The target is the ferredoxin subunit of the bacterial bifunctional 3-phenylpropionate/cinnamic acid dioxygenase: MGKIKVLNIDDLDNNQSKVINVEDKEIAVFNVDGEFFAIDDKCSHADESLSEGEVYDCKVECPAHGAEFDLKTGEALTPPASKGVTCYKTTTDENSIYIEVEKDA

The starting binder is an antibody Fv: VH: QVQLVQSGAEVKKPGASVKVSCKASGYTYTYAIMHWVRQAPGQGLEWMGYIKMWSDRASYHQNFKDRVTMTRDTSISTAYMELSRLRSDDTAVYYCARVDVDEGGPDTKLIWGQGTTVTVSS VL: DIVMSQSPSSLSASVGDRVTITCKSSQSLYDSYFGVNQLAWYQQKPGKSPKLLIYWGTSLESGVPDRFSGSGSGTDFTLTISSLQPEDFATYYCQQEKTKPTFGQGTKLEIK

Co-folded model of the target and the binder:
């Protein structure tokens, strides 16, 4: 596992999200009231981007059919999703956001 | 076997509000999305928004979000759409359209109500 | 929103004709998880709600005559009626369900 800088803190405003590419993985990074969360961007139910979903109560709603995922764990919370998405540990320093990503095969 | 029955036609003056109901009968699945779609005379279909029938979360198209409220009463399997500050160009047939969601994947099969004609005239 | 563009906007044809109606989306409607295109075709007659004909781009809805067929993938889709019947004169819409639904503007099919 390696820690990778993915964004400057100033690049991701409160209640915003961005998709980043790390080792051929598309990862959505969310700023929720100053805390940062990172999960796979692709909904486990549909070929849709979770970074474009509505965020509330530390959950994201897939824009396709309303499946909800926990931003802290990646767990699927409602139908139609039955499987979670990968959740990545995030850390910050005063300027940067980092995530921990396993080396891709 | 699910059927959607909507409330009857409405005639309103500009500035009023209208609330259309949509009751599901027959077997109903707990995890359903109720969409609302309208059609002005001679025009195409216009999506207004949806409500998730298992929660009180709704999502509205930008064109309507200031004037529309979508609610549901699960005890009677009924969804509601209320449109306020009516204008003459809100004259349309309003449809509810239901899709059941499950882990099986995306489903494009909408089940449509019969439509509710709303006429807004001076 | 995914924009759906139908062509033609209207069409005149005779009973027995083969007709095609096309629909183009602004983004791919293919879902790689299920291997289907999230596109539906509807028929609507005056005063009636839309009636589903084709789902997932190519699958015929139960009870719909097999003279109706859907083809295409990704962004380009076609509805074909192989031999028009008198009851087929109607307006036809495509609709995507990859995201929040959007509809083509409709194709009015009239008797010649």
């Amino acid at each position: 596992m390696g820690k990778i800088k993915v964004l400057n803190i100033d690049d991701l405003d409160n209640n915003q999200s961005k998709v980043i590419n790390v080792e051929d993985k598309e990862i959505a990074v969310f700023n929720v009231d100053g805390e940062f969360f990172a999960i796979d961007d692709k909904c486990s139910h549909a070929d849709e981007s979770l970074s474009e979903g509505e965020v509330y109560d530390c959950k994201v709603e897939c824009p396709a059919h309303g499946a909800e995922f926990d931003l802290k764990t990646g767990e699927a919370l409602t139908p139609p999703a039955s499987k979670g998405v990968t959740c990545y540990k995030t850390t910050t320093d005063e300027n940067s956001i980092y995530i921990e990503v396993e080396k891709d095969a | 076997q699910v059927q959607l029955v909507q409330s009857g036609a409405e005639v309103k003056k500009p500035g009023a509000s209208v609330k259309v109901s949509c009751k599901a009968s027959g077997y109903t699945y707990t995890y359903a999305i109720m969409h609302w779609v309208r059609q002005a005379p001679g025009q195409g279909l216009e999506w207004m928004g949806y409500i998730k029938m298992w929660s009180d979360r709704a999502s509205y198209h930008q064109n309507f979000k200031d004037r529309v409220t979508m609610t549901r009463d699960t005890s009677i399997s009924t969804a509601y759409m209320e449109l306020s500050r009516l204008r003459s160009d809100d004259t349309a047939v309003y449809y509810c359209a239901r899709v059941d969601v499950d882990e099986g994947g995306p489903d494009t099969k909408l089940i449509w109500g019969q439509g509710t004609t709303v006429t807004v005239s001076s | 929103d995914i924009v759906m563009s139908q062509s033609p906007s209207s069409l005149s044809a005779s009973v027995g004709d083969r007709v095609t109606i096309t629909c183009k989306s602004s983004q791919s409607l293919y879902d790689s998880y299920f291997g289907v295109n999230q596109l539906a075709w509807y028929q609507q007659k005056p005063g009636k709600s839309p009636k589903l004909l084709i789902y997932w781009g190519t699958s015929l809805e139960s009870g719909v005559p097999d003279r109706f067929s859907g083809s295409g993938s990704g962004t380009d889709f076609t509805l074909t009626i192989s031999s028009l019947q008198p009851e087929d004169f109607a307006t036809y819409y495509c609709q995507q369900e990859k995201t929040k639904p959007t509809f083509g503007q409709g194709t009015k099919l009239e008797i010649k």

The site consists mostly of loops, with acidic residues (Glu48, Glu54, Glu61, Glu68) alongside ring-bearing ones (His45, Tyr56, His65, Pro79, Pro80). Target residues carry no prefix, while H: and L: mark the binder's heavy and light chains, each numbered sequentially. All structures and binding outcomes here are predictions, with no measured affinities behind them. Each trial modifies the parent, the best design so far, and its replacements carry forward only if the variant ranks higher.

## Trial 1: H:E103D

The H:E103D variant's predicted binding parallels the parent's. In CDR-H3, H:Glu103 hydrogen-bonds to Ser82, whereas the shorter aspartate makes no lasting contact. Elsewhere, H:Lys52 gains packing against Glu61. The Ser82 bond seems dispensable.

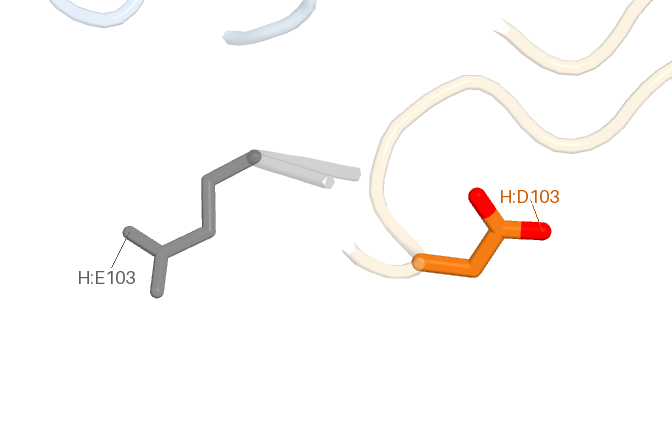
H:E103D, with the old binder laid onto the new pose, the old side chain gray and the new orange; target residues, blue in close-ups, are too distant to draw here. Each close-up shows one of several predicted models, with close polar atoms joined by dashes; the text counts only contacts that most of the models share.

## Trial 2: H:V101L and H:D107P

With H:V101L and H:D107P, modelled association seems to improve, and this variant becomes the parent. Within CDR-H3, leucine extends valine's Pro80 contact to Pro79, and proline rests against His65, which aspartate only grazed. L:Tyr33 also gains a hydrogen bond to the Cys43 backbone. Better nonpolar coverage of the rings plausibly helps, though neither replacement can be credited alone.

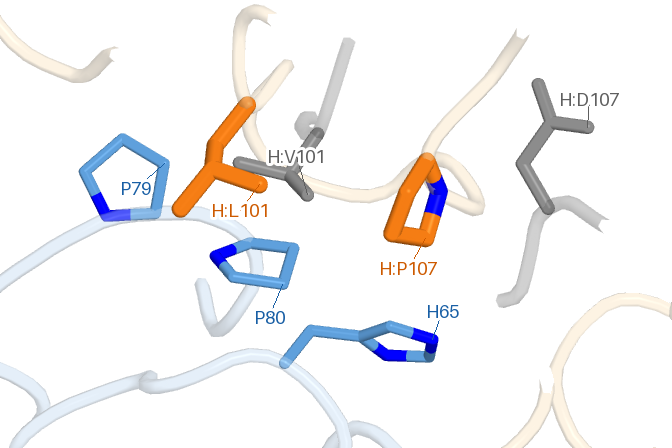
H:V101L and H:D107P with target His65, Pro79 and Pro80.

## Trial 3: H:R57D and H:G104S

Consider H:R57D with H:G104S. Relative to the parent, predicted affinity is lowered. In this parent, H:Arg57 of CDR-H2 lies against Tyr56, and H:Gly104 of CDR-H3 shares a backbone hydrogen bond with Pro80. The variant cannot be placed reliably. Aspartate may repel nearby Glu54 and Glu61, or serine may distort the loop.

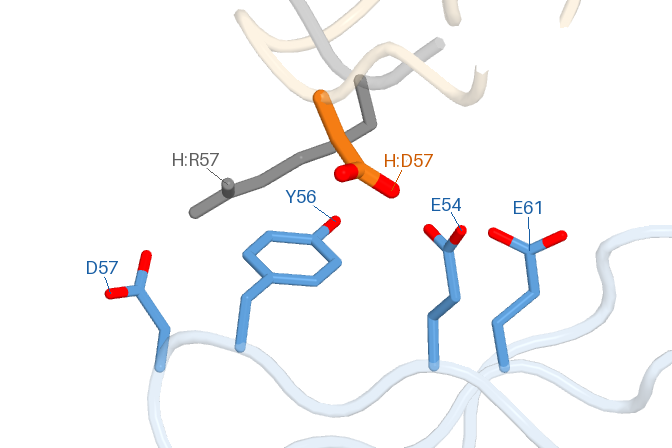
H:R57D with target Glu54, Tyr56, Asp57 and Glu61.

## Trial 4: L:Q38L

Taken on its own, L:Q38L appears binding-neutral in the prediction. This CDR-L1 glutamine only brushes His65, and leucine finds no stable partner. The bond from L:Tyr33 to Cys43 also disappears, at little apparent cost.

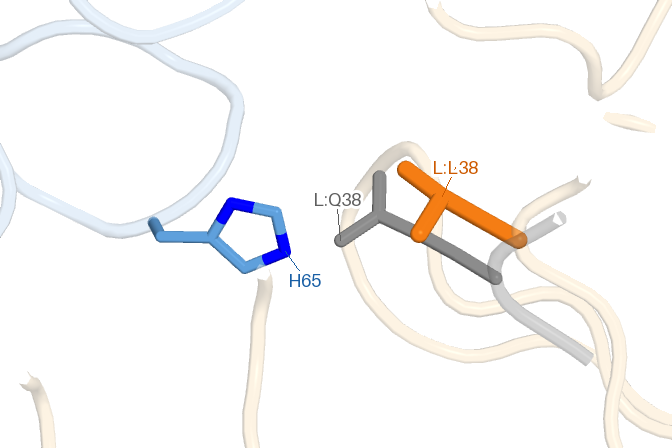
L:Q38L with target His65.

## Trial 5: H:R57H and L:D31S

With H:R57H and L:D31S, the binder is expected to rank alongside the parent. Histidine keeps arginine's Tyr56 contact and adds packing and hydrogen bonding with Glu54. In CDR-L1, serine gives up aspartate's faint contacts with His45, Ala46 and Asp47. Hydrogen bonds form from H:Lys52 to Tyr56, H:Ser59 to Glu54 and L:Gln38 to His65, while the Cys43 bond goes. Gains and losses may cancel.

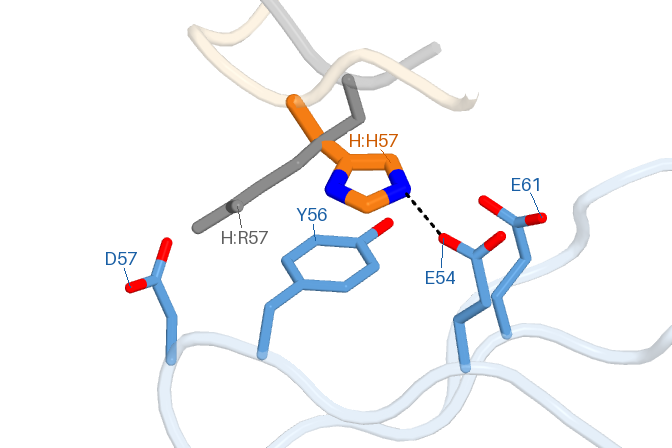
H:R57H with target Glu54, Tyr56, Asp57 and Glu61.

## Trial 6: L:Y33V

The L:Y33V variant's computed binding roughly matches the parent's. In CDR-L1, tyrosine lies across Lys42, Ser44, His45 and Ala46 and bonds to the Cys43 backbone, while valine merely skims Ser44. The contacts do not explain why so much can be lost so cheaply.

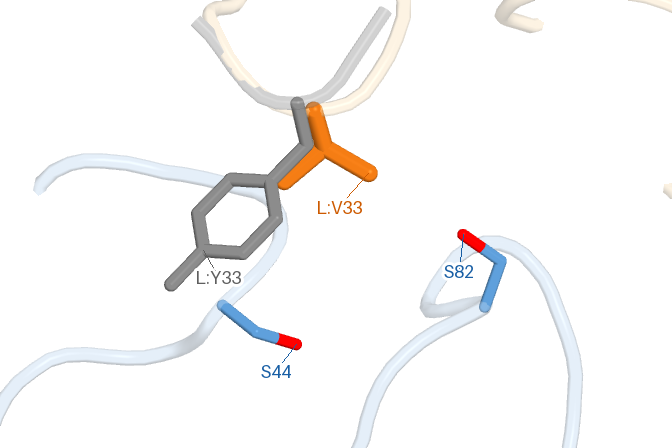
L:Y33V with target Ser44 and Ser82, the old binder laid onto the new pose.

## Trial 7: L:F34N

With L:F34N, predicted association seems to hold. This CDR-L1 position trades aromatic packing against His45 for a hydrogen bond to its backbone. L:Tyr33 switches its bond from the Cys43 backbone to that of Ser44, and L:Gln38 bonds to His65. Polar contacts may compensate for the missing ring.

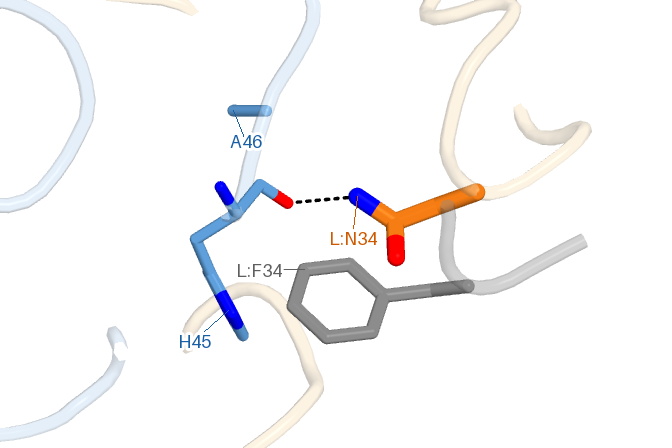
L:F34N with target His45 and Ala46.

## Trial 8: H:A58I and L:Y33T

Consider H:A58I with L:Y33T. Computed affinity is neither clearly raised nor lowered. Neither alanine nor isoleucine engages the target from this CDR-H2 position. Threonine reduces tyrosine's packing and backbone bond to glancing contacts with Lys42, His45, Ala46 and Asp47, while H:Arg57 gains packing against Glu54 and Glu61. The tyrosine again seems optional.

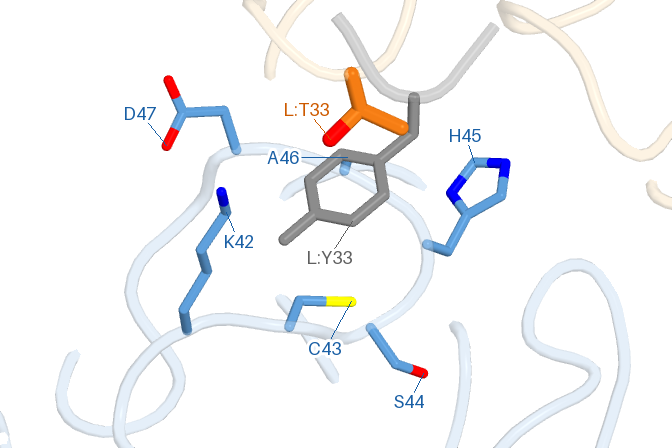
L:Y33T with target Lys42 through Asp47.

## Trial 9: H:R57V

By itself, H:R57V is predicted to be binding-neutral. Valine sits against Tyr56 as arginine does, suggesting that positive charge is unnecessary here. H:Lys52 gains a hydrogen bond to Tyr56 and L:Gln38 to His65, while L:Tyr33 loses its Cys43 bond.

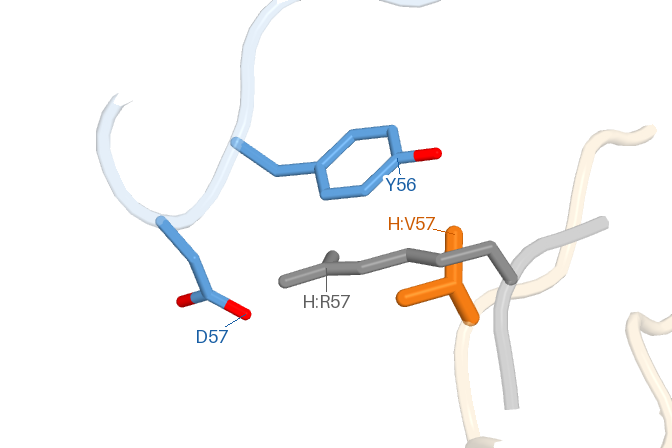
H:R57V with target Tyr56 and Asp57.

## Trial 10: H:R57H

With H:R57H alone, the binder likely ranks above the parent in predicted binding, and it becomes the new parent. Histidine preserves the Tyr56 contact while packing against and hydrogen-bonding to Glu54. H:Lys52 bonds to Tyr56, H:Ser59 bonds to Glu54 and H:Pro107 reaches Pro80, although the Cys43 bond is lost. A compact polar ring seems to suit this aromatic and acidic patch. By comparison, L:D31S probably offsets the benefit in trial 5.

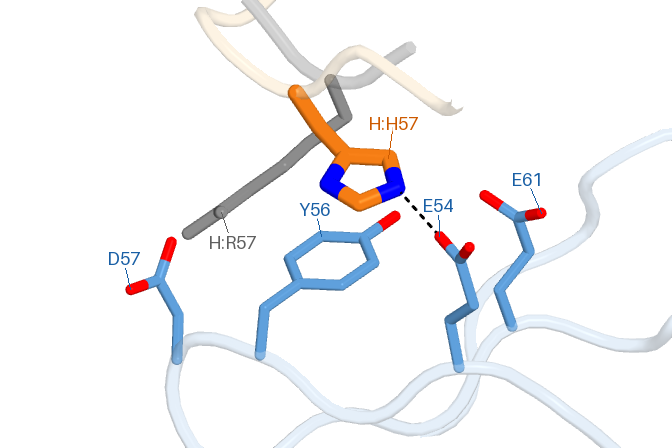
H:R57H with target Glu54, Tyr56, Asp57 and Glu61.

## Trial 11: H:K52W and L:Y33G

The variant with H:K52W and L:Y33G falls far short of the parent in predicted binding. H:Lys52 in CDR-H2 forms salt bridges with Glu61 and Glu68 and hydrogen bonds with Tyr56 and the Gly66 backbone, while L:Tyr33 leans on His45. No dependable pose emerges for the variant. Exchanging a well-paired charge for a bulky ring is the likelier cause, since other L:Tyr33 replacements are tolerated, but glycine could also loosen CDR-L1.

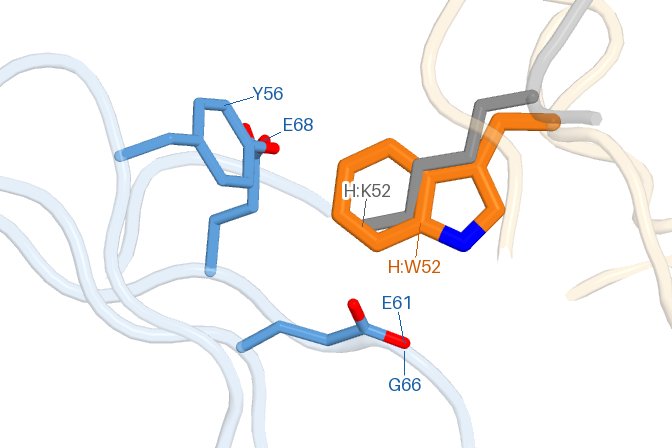
H:K52W with target Tyr56, Glu61, Gly66 and Glu68.

## Trial 12: H:K52N and L:S32Y

With H:K52N and L:S32Y, modelled association seems to deteriorate. Asparagine hydrogen-bonds to Glu61 and the Gly66 backbone but cannot reproduce lysine's salt bridges. In CDR-L1, tyrosine forfeits serine's hydrogen bonds to Asp47 and finds no steady substitute.

The pose shifts: H:Ile33 meets Gly66, H:Trp54 meets Pro79 and H:Ser55 bonds to Glu68, while H:Tyr31, H:Leu101 and H:Pro107 lose packing with Thr78, Pro79 and Pro80, respectively. Lost charge pairing plausibly contributes, though the replacements' effects cannot be separated.

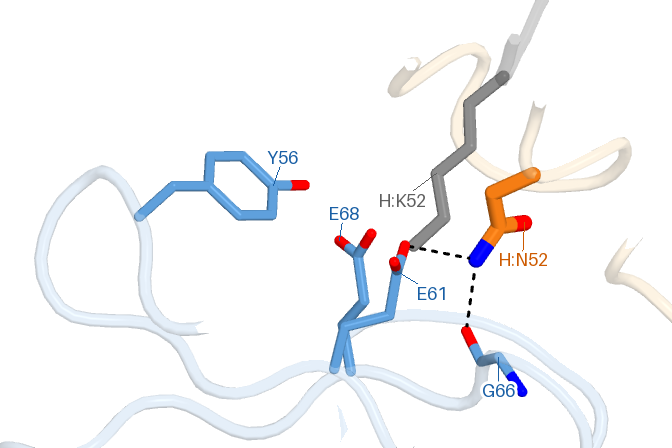
H:K52N with target Tyr56, Glu61, Gly66 and Glu68.

## Trial 13: L:F34Y

Consider L:F34Y. Relative to the parent, expected affinity is essentially unchanged. Either ring rests against His45, and the added hydroxyl finds no evident partner.

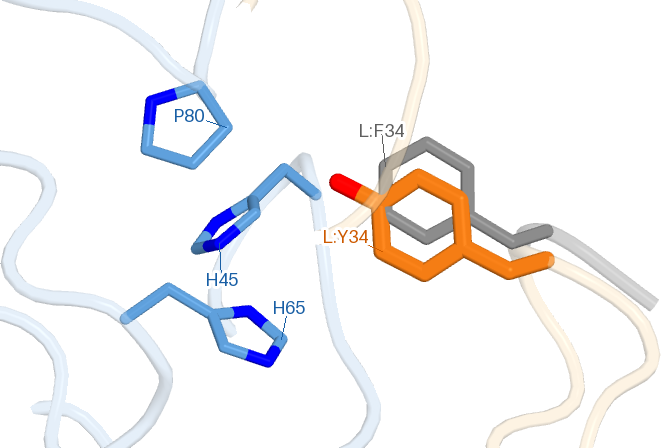
L:F34Y with target His45, His65 and Pro80.

## Trial 14: H:S59D and H:L101F

Taken together, H:S59D and H:L101F are predicted to disfavor binding strongly. In the parent, H:Ser59 of CDR-H2 hydrogen-bonds to Glu54, and H:Leu101 covers Pro79 and Pro80. The variant's placement is too uncertain to assign contacts. Aspartate may repel Glu54, phenylalanine may crowd the prolines, or both.

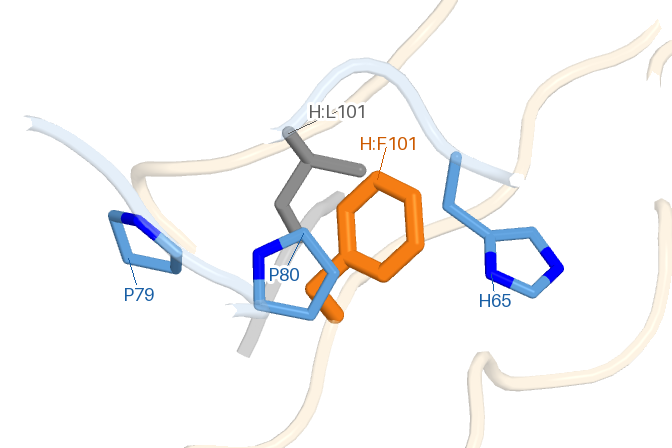
H:L101F with target His65, Pro79 and Pro80.

## Trial 15: H:D102W

With H:D102W, the binder is computed to rank alongside the parent. Aspartate and tryptophan both just skirt Pro79 and Pro80, so added bulk at this CDR-H3 position apparently yields no useful packing.

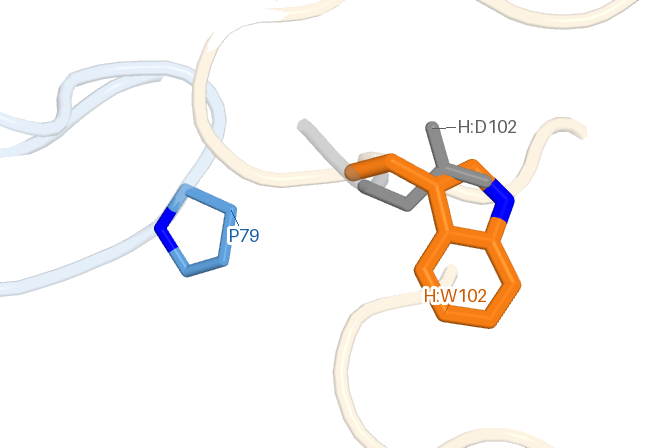
H:D102W with target Pro79.

## Trial 16: L:T99V

The L:T99V variant far outperforms the parent in predicted binding and is kept. In CDR-L3, threonine only grazes Glu48, Pro63 and Ala64. Valine nestles against Glu61, Pro63, His65 and Gly66, and its backbone hydrogen-bonds to those of Pro63 and Ala64. Exchanging a hydroxyl for a methyl may let the loop seat more closely.

His65 also gains packing from H:Pro106 and a hydrogen bond from L:Asp31, and L:Gln38 bonds to the Ala64 backbone. Bonds from L:Ser32 to Asp47 and from the L:Glu97 backbone to His65 are lost.

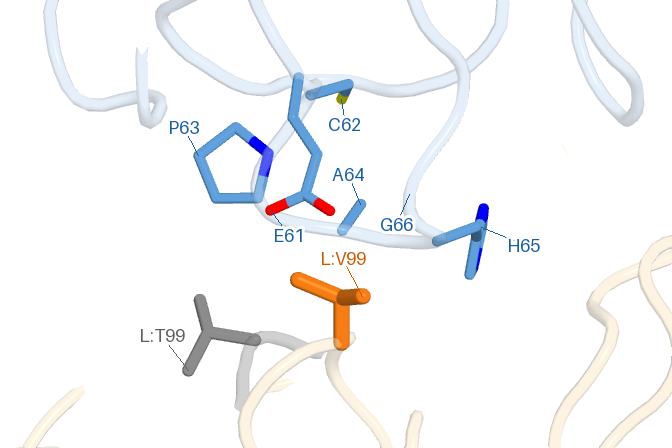
L:T99V with target Glu61 through Gly66, the old binder laid onto the new pose.

## The resulting design

The best design combines H:R57H, H:V101L, H:D107P and L:T99V: VH: QVQLVQSGAEVKKPGASVKVSCKASGYTYTYAIMHWVRQAPGQGLEWMGYIKMWSDHASYHQNFKDRVTMTRDTSISTAYMELSRLRSDDTAVYYCARVDLDEGGPPTKLIWGQGTTVTVSS VL: DIVMSQSPSSLSASVGDRVTITCKSSQSLYDSYFGVNQLAWYQQKPGKSPKLLIYWGTSLESGVPDRFSGSGSGTDFTLTISSLQPEDFATYYCQQEKVKPTFGQGTKLEIK

Its predicted binding ranks far above the start's, and its interface is modelled with moderate confidence.

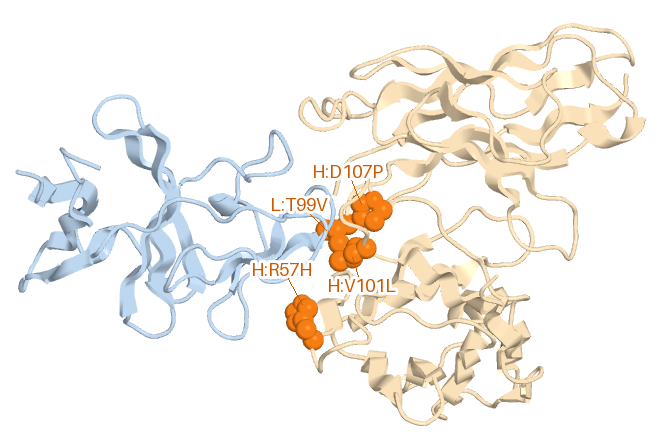
The whole final complex, with the target pale blue, the binder pale orange and side chains that differ from the start as orange spheres.

## What this target wants

Against the acidic patch, the predictions favor positive charge and hydrogen-bond donors: H:Lys52 between Glu61 and Glu68, H:His57 against Glu54 and Tyr56, and H:Ser59 beside Glu54. L:Lys98 and L:Lys100 pair with Glu48 and Glu54, respectively, though neither is tested.

They also favor compact nonpolar side chains: L:Val99 on the stretch from Glu61 to Gly66, and H:Leu101 together with H:Pro107 over Pro79, Pro80 and His65. L:Asp31 seems worth retaining, whereas L:Tyr33, L:Phe34, H:Asp102 and H:Glu103 tolerate the single replacements tried.

The predictions argue against acids in place of H:His57 or H:Ser59, removal of the H:Lys52 charge, and a bulky aromatic in place of H:Leu101, although each of these cautions rests on paired replacements.